# Designing a nanobody against a bacterial nucleotidyl transferase domain

The target is a bacterial polymerase nucleotidyl transferase domain-containing protein.

Target sequence: MDIEIYLKEAVRRIIEKFNPEKIILFGSYAYGQPTADSDMDLMVIMNTEEKPHKRAVPLRKALKGIGIPKDIIVKTPEEFDRFKNIVGTVIYPAAHKGKVLYERR

Starting nanobody, numbered sequentially along the chain: EVQLVESGGGLVQPGGSLTLSCAASGFTVDFYDMAWYRQAPGKKRELVAAISLFGATKYMDSVKGRFTISRDNAKNSVYLQMNSLRAEDTAVYYCARENLVYANALSWGQGTLVTVSS

The predicted pose of the binder on its target:
Amino acid sequence: MDIEIYLKEAVRRIIEKFNPEKIILFGSYAYGQPTADSDMDLMVIMNTEEKPHKRAVPLRKALKGIGIPKDIIVKTPEEFDRFKNIVGTVIYPAAHKGKVLYERR
Amino acid sequence: EVQLVESGGGLVQPGGSLTLSCAASGFTVDFYDMAWYRQAPGKKRELVAAISLFGATKYMDSVKGRFTISRDNAKNSVYLQMNSLRAEDTAVYYCARENLVYANALSWGQGTLVTVSS
Repeated sequence: MDIEIYLKEAVRRIIEKFNPEKIILFGSYAYGQPTADSDMDLMVIMNTEEKPHKRAVPLRKALKGIGIPKDIIVKTPEEFDRFKNIVGTVIYPAAHKGKVLYERR
Repeated sequence: EVQLVESGGGLVQPGGSLTLSCAASGFTVDFYDMAWYRQAPGKKRELVAAISLFGATKYMDSVKGRFTISRDNAKNSVYLQMNSLRAEDTAVYYCARENLVYANALSWGQGTLVTVSS
């Protein structure tokens, strides 16, 4: 399975619909040992007024039909900047070990 | 803070070889797509070789089999091994950091000049 093809399609859809500031691949596909059951873990940095538990819903809808399990976490730029250097947060490993799939110019 | 510094350019005869280096600081080369571009006088900058953050490589047709892109994560550097050089390879070569989709370079180096001449 060529995860890069799935990632390129996911990133294109997210850029087109949500205009994110950054998209980061984290977890086992970025710095671990992925298995057949592993998710494609994406952190999407974007402005949003939604509550944290609702943020990923429209992104998951936009990625429907991509044939790989996905886990999507949405953080605002302010949250990302605030927590990127705080060990113990989910943001810390994404910021320090994640693969950057997209960064706005 | 992000910096790309190319080196290794110079004057070489046709058929010769050069290794270009790109030392990166302010980011980790393994976390981004990286590429080499070149620009000859009076011409547009063109993609020469790219290496994805997953290690996949691609090359422009005219350099396939002659050039090899690689990276060394321990030295945070990207390389372009250029063999069987031709006069048409004469250009300023630039290292670039890129996004996964669409080849929009996020940052560029200053460039290093390669001249292939008798």

All structures and binding outcomes here are computed predictions, and none comes from an experiment.

## The CDR loops against the target's helix and strand

The first trial makes S52H, and the model says it greatly weakens the interface. Ser52, in the binder's CDR2, hydrogen-bonds to Glu4 on a target helix. With histidine there, no reliable binding pose emerges, perhaps because the ring is too large for a site that suits a small hydroxyl. The starting design remains the running best.

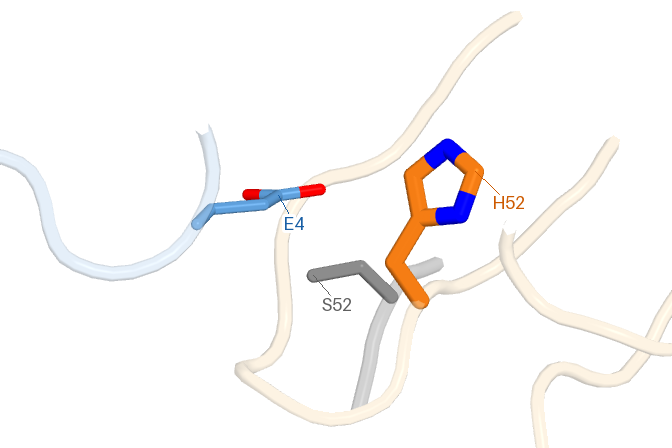
S52H is shown beside target Glu4, with the old side chain gray, the new one orange and the target blue. Only one of the repeated predictions is pictured each time, with dashes for its possible hydrogen bonds; the discussion ignores those that don't recur across predictions.

With F31N+N99D, binding is expected to decrease relative to the running best. In CDR1, Asn31 keeps the backbone hydrogen bond with target Val100 but trades the phenyl ring's packing against His96, Lys97 and Lys99 for a hydrogen bond to the Gly98 backbone. In CDR3, Asn99 rests on target Tyr102 and hydrogen-bonds to the Glu103 backbone, whereas Asp99 only grazes that strand. Binder Asp30 also loses its salt bridge to target Lys99, binder Leu53 its backbone hydrogen bond to that lysine, and binder Leu100 its contact with target Leu7. This trial cannot separate the two edits, and neither is kept.

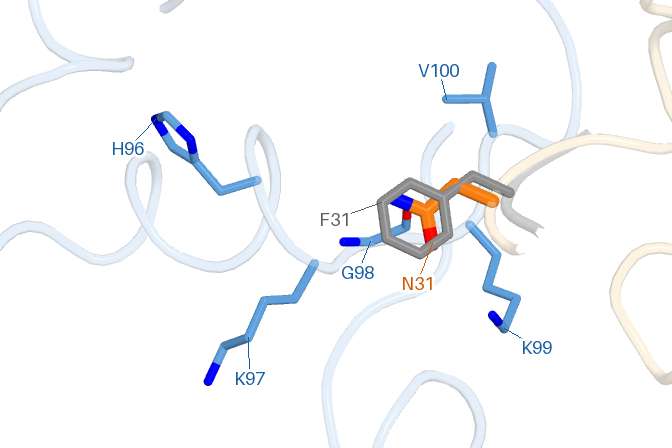
F31N is shown with target residues His96 through Val100.

Given S52T+N104G, the model expects sharply diminished binding. Binder Ser52 bonds to target Glu4, while Asn104 in CDR3 only brushes target Arg105, and the variant cannot be placed with confidence. Threonine's extra methyl may crowd the site, or glycine may loosen CDR3.

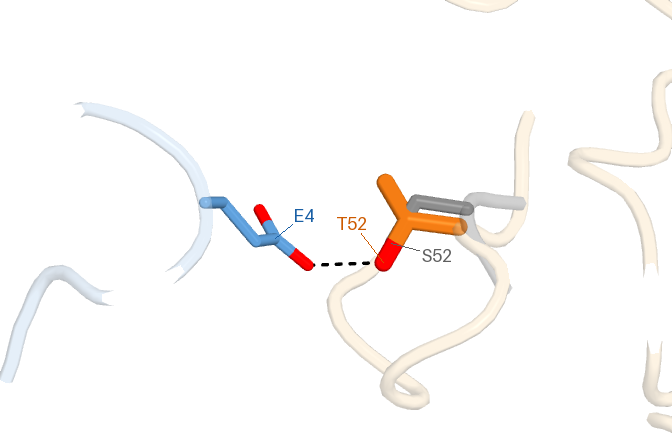
S52T is shown beside target Glu4.

As far as predicted binding goes, D30R is strongly detrimental. Asp30 in CDR1 holds target Lys99 through a salt bridge and a backbone hydrogen bond. Arginine puts a positive charge next to that lysine, and repulsion plausibly explains why the model finds no convincing complex.

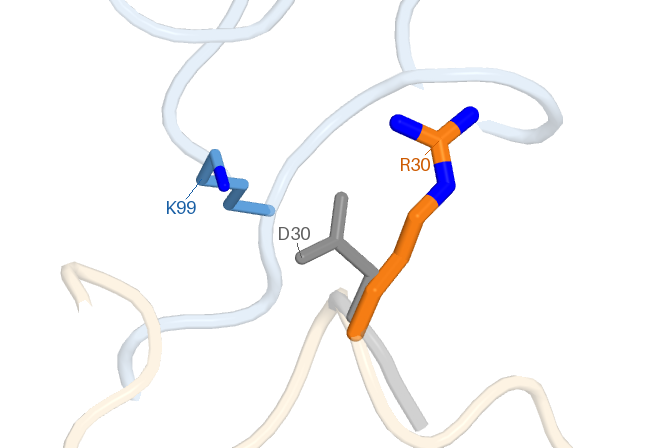
D30R is shown beside target Lys99.

The model says L53K+L100R severely weakens the interface. Binder Leu53 lies against target Lys99 and Leu101. Binder Leu100 spans helix and strand, touching target Glu4, Leu7, Lys8 and Leu101 and pairing with the Leu101 backbone. The variant has no dependable pose, probably because charged groups suit these partly hydrophobic, lysine-flanked sites poorly, though either edit could be responsible.

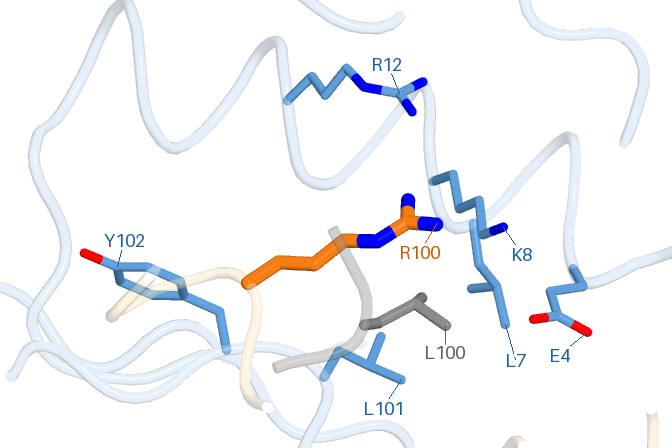
L100R is laid onto the earlier pose, near target Glu4, Leu7, Lys8 and Leu101.

## Around target Val100, Glu103 and Arg105

Once Y32H is made, binding is expected to fall far below that of the running best. Tyr32 in CDR1 leans on target Val100 and hydrogen-bonds to Glu103. Histidine gives no trustworthy pose, and its shorter side chain may be unable to make both contacts.

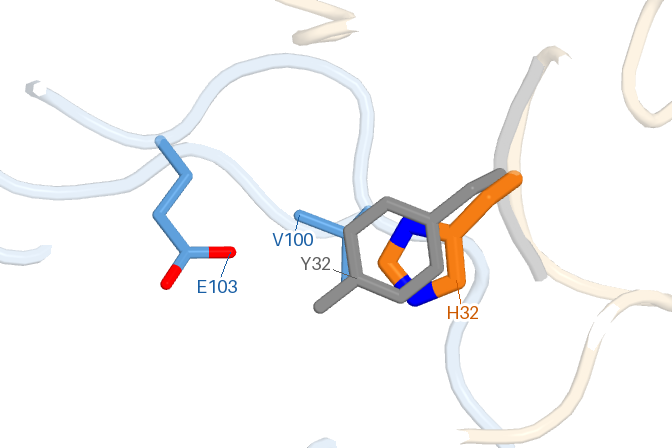
Y32H is laid onto the earlier pose, beside target Val100 and Glu103.

Given Y32A, the model expects greatly diminished binding. Alanine removes both the ring that meets target Val100 and the hydroxyl that can reach Glu103, and again the binder's placement is uncertain. The two trials suggest that tyrosine's size and reach matter here.

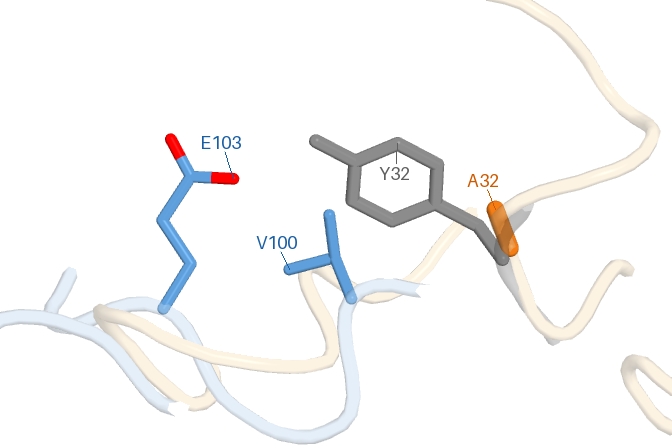
Y32A is overlaid on the earlier pose, with target Val100 and Glu103.

For binding the target, N99Y is predicted to be highly detrimental. Binder Asn99 sits close to the target strand, touching Tyr102 and bonding to the Glu103 backbone. No credible complex forms with tyrosine, which is probably too long to reproduce that close polar contact.

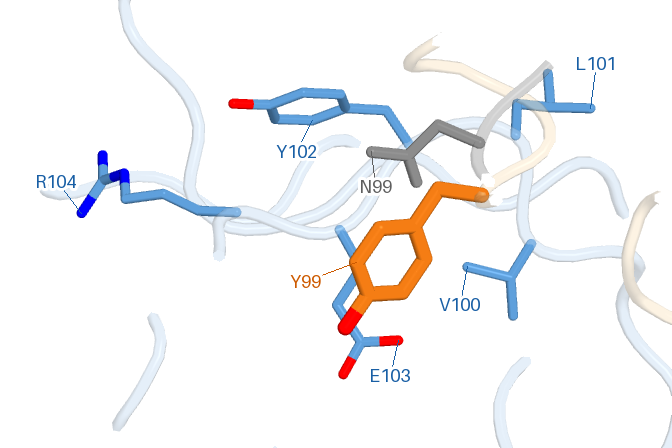
N99Y is laid onto the earlier pose, along target residues Val100 through Arg104.

According to the model, A105Y greatly weakens the interface. Ala105 in CDR3 makes only glancing contact with target Arg105, yet the tyrosine variant has no reliable pose. So slight a contact does not explain the loss, although the loop may lack room for a ring. The starting design is still the running best.

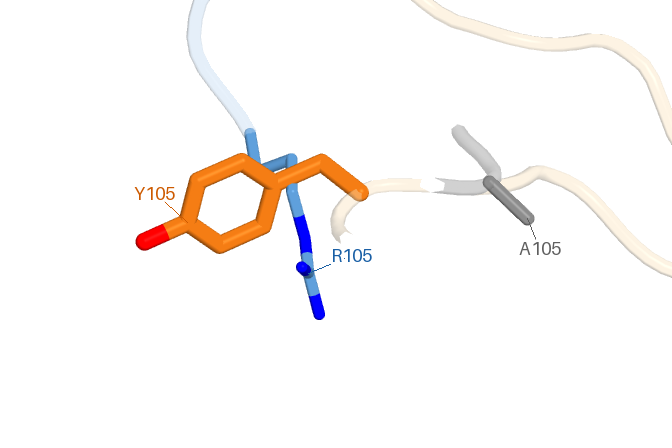
A105Y is overlaid on the earlier pose, beside target Arg105.

## Along CDR3

With A103P, binding is expected to increase relative to the running best. Neither alanine nor proline at binder position 103 keeps steady contact with the target, so the contacts offer no explanation. Proline restricts the backbone and may hold CDR3 nearer its bound shape. A103P is carried forward.

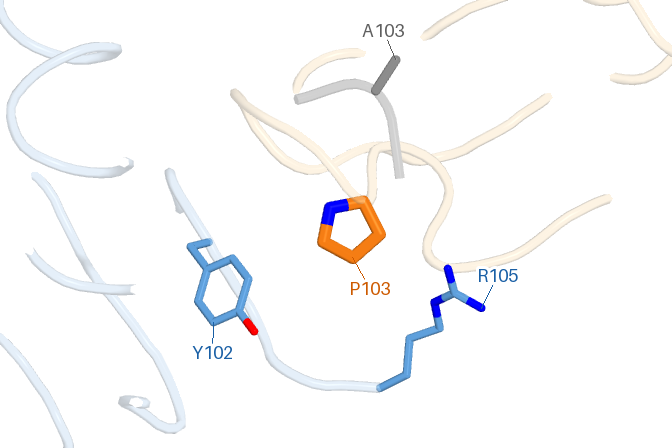
A103P is shown near target Tyr102 and Arg105, with the old binder laid onto the new pose.

Given L100I, the model expects improved binding. Binder Ile100 retains the packing against target Leu7, Lys8 and Leu101 and the backbone hydrogen bond with Leu101, but no longer touches Glu4. Isoleucine branches close to the backbone and favors extended conformations, which may suit this pairing with a strand. L100I joins A103P in the running best.

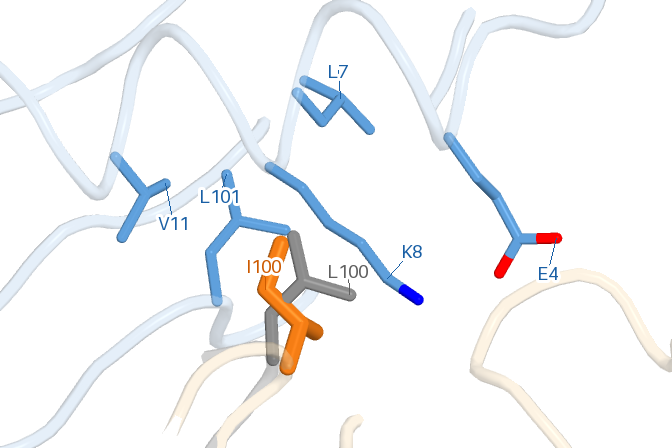
L100I is shown with target Glu4, Leu7, Lys8, Val11 and Leu101.

In terms of predicted binding, N99D alone is strongly detrimental. Binder Asn99 touches target Tyr102 and bonds to the Glu103 backbone, while the aspartate variant cannot be docked convincingly. The two side chains have nearly the same shape, but aspartate cannot donate a hydrogen bond and brings negative charge near a glutamate. Either difference could account for the loss.

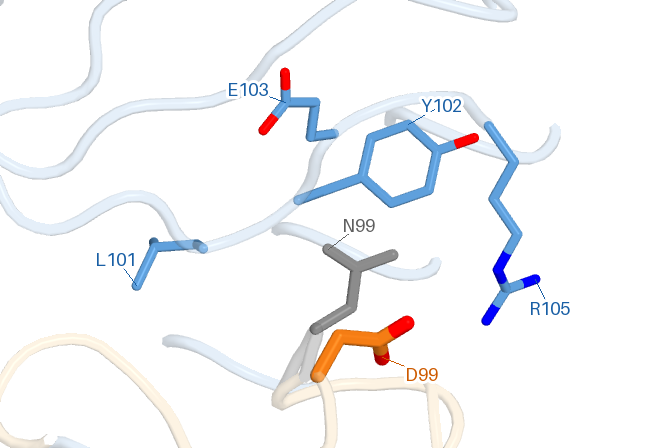
N99D is shown with target Leu101, Tyr102, Glu103 and Arg105.

The model says R97K leaves the interface about as strong as before. Binder Lys97 forms a salt bridge with target Glu103 just as arginine does, and binder Tyr32 gains packing against that glutamate. Either positive side chain appears to serve. Without a clear gain, the running best keeps Arg97.

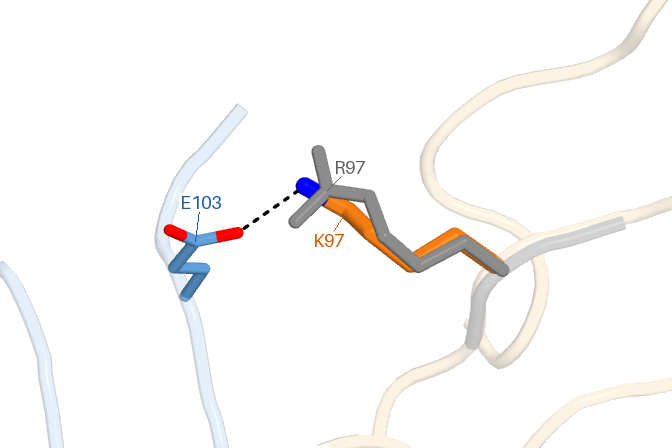
R97K is shown beside target Glu103.

Once L106F is made, binding is expected to drop steeply relative to the running best. Leucine and phenylalanine at binder position 106 both lie against target Glu103, so the contacts do not explain the drop. The larger, rigid ring might disturb the base of CDR3. Leu106 stays.

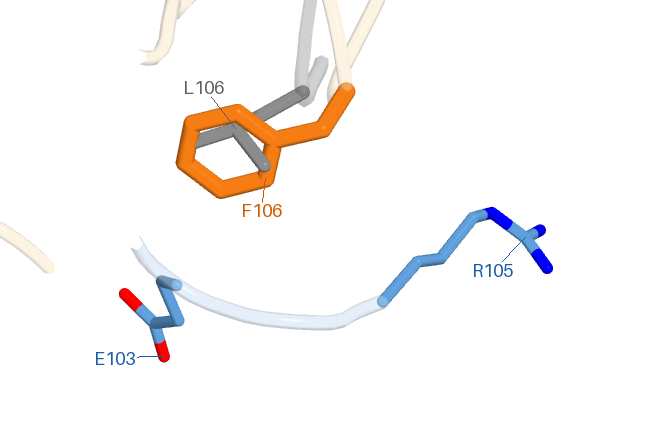
L106F is shown with target Glu103 and Arg105.

## The target strand and its neighboring helices

Given F31N alone, the model expects improved binding. Binder Phe31, which now rests on target His96 and Lys97, gives way to an asparagine that hydrogen-bonds to the His96 backbone and touches Gly98. The backbone bond with target Val100 persists. Helix ends expose backbone groups, which an amide can plausibly satisfy better than a phenyl ring. F31N is carried forward, and the result points to N99D as the likely liability in the earlier pair, although the background has since changed.

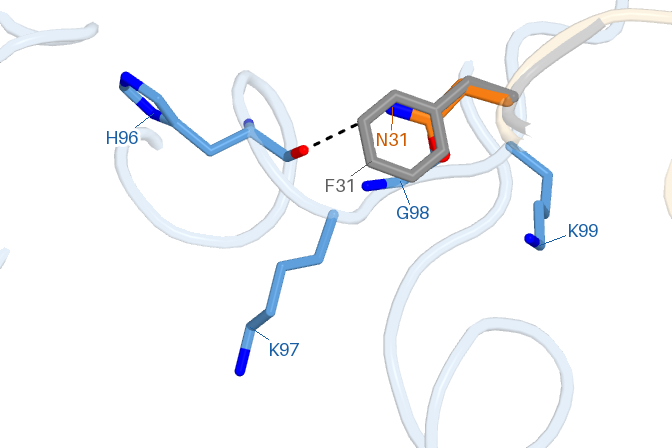
F31N is shown with target His96, Lys97, Gly98 and Lys99.

On this new running best, N99D is again predicted to be highly detrimental to binding. Binder Asn99 still engages target Tyr102 and the Glu103 backbone, and aspartate again leaves no dependable pose. The repeat supports a need for the neutral amide.

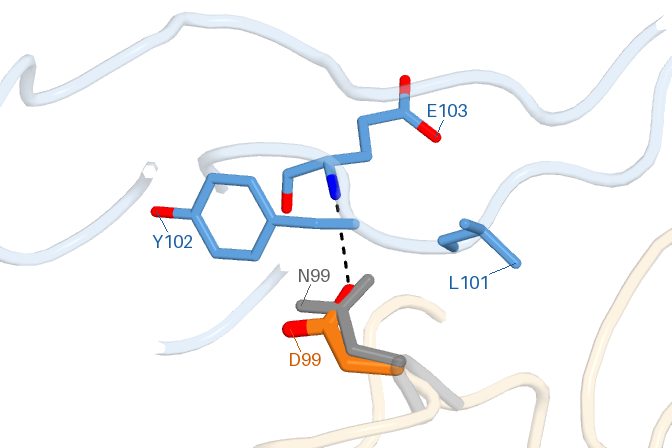
N99D is shown along target Leu101, Tyr102 and Glu103.

The model says I100R greatly weakens the interface. Binder Arg100 forms a salt bridge with target Glu4 and touches both Glu4 and Leu101, but loses the packing against Leu7 and Lys8 and the backbone bond with Leu101. Its neighbors shift too: binder Val101 leaves target Lys8 and Arg12, while binder Tyr102 meets target Ile15 and Tyr102. The new contacts apparently cannot repay the lost packing and backbone pairing, and Ile100 stays.

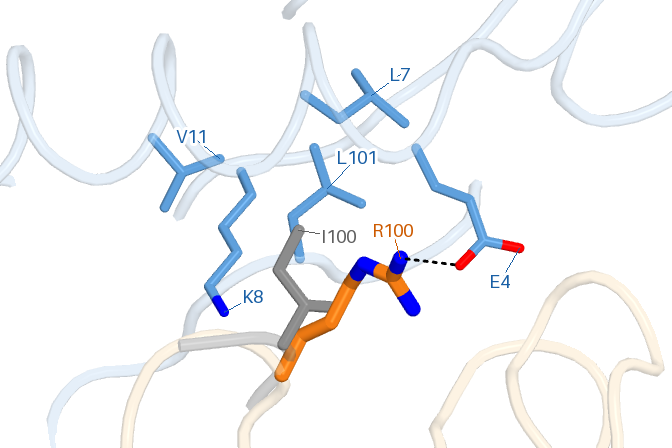
I100R is shown with target Glu4, Leu7, Lys8, Val11 and Leu101.

With N31Q+L53I, binding is expected to rise above that of the running best. The longer binder Gln31 hydrogen-bonds to the backbones of target Ala95 and Gly98 instead of His96, and still pairs with Val100. Binder Ile53 stays against target Lys99 but leaves Leu101, and binder Asp30 loses its salt bridge with Lys99. Glutamine's reach may outweigh those losses, but neither edit is tested alone, so neither can take the credit. Both are carried forward.

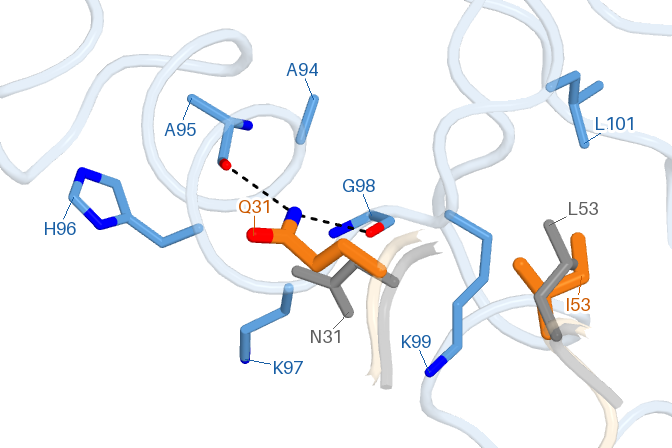
N31Q+L53I is shown with target residues Ala94 through Lys99 and Leu101.

Given Y32K, the model expects diminished binding. Binder Tyr32 lies against target Val100 and Glu103 and hydrogen-bonds to the glutamate. Lys32 still touches Val100, bonds to its backbone and forms a salt bridge with Glu103, but no longer packs against that residue. Its reach may explain why it is tolerated better than histidine or alanine in earlier designs, yet a flexible chain seems an incomplete substitute for the ring. Tyr32 stays.

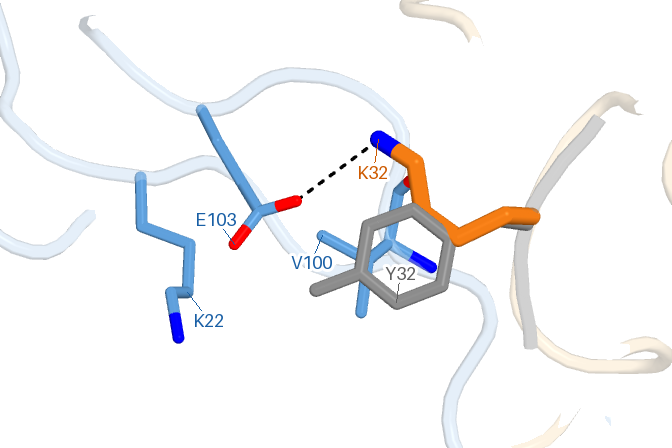
Y32K is shown with target Lys22, Val100 and Glu103.

## The whole interface

The best design overall carries F31Q+L53I+L100I+A103P. It is predicted to bind far better than the starting nanobody, and its interface is modelled with confidence.

Final sequence: EVQLVESGGGLVQPGGSLTLSCAASGFTVDQYDMAWYRQAPGKKRELVAAISIFGATKYMDSVKGRFTISRDNAKNSVYLQMNSLRAEDTAVYYCARENIVYPNALSWGQGTLVTVSS

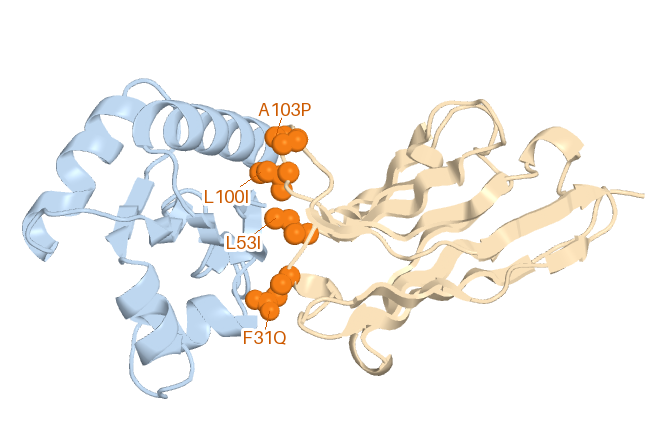
The final complex shows the target in pale blue and the binder in pale orange, with side chains that differ from the start as orange spheres.

The predictions favor a binder that pairs its backbone with the target strand, through binder position 31 at target Val100 and binder position 100 at target Leu101. Position 31 does best with an amide that reaches the backbone at the nearby helix end. Position 100 prefers isoleucine, which joins binder Phe54 and Val101 in covering the target helix from Ile3 to Arg12.

Around target Glu103, the favored binder residues are tyrosine at 32, arginine or lysine at 97, asparagine at 99 and leucine at 106. Facing target Lys99, the best design has an aliphatic residue at 53 and aspartate at 30, although that salt bridge appears dispensable. Proline at binder position 103 helps without steady contact. Serine remains the choice at 52, even though its bond to target Glu4 is not among the final contacts.

The predictions argue against arginine at binder positions 30 and 100, aspartate at 99, and rings at 52, 99, 105 and 106. They also disfavor giving up close packing or backbone pairing to gain a salt bridge.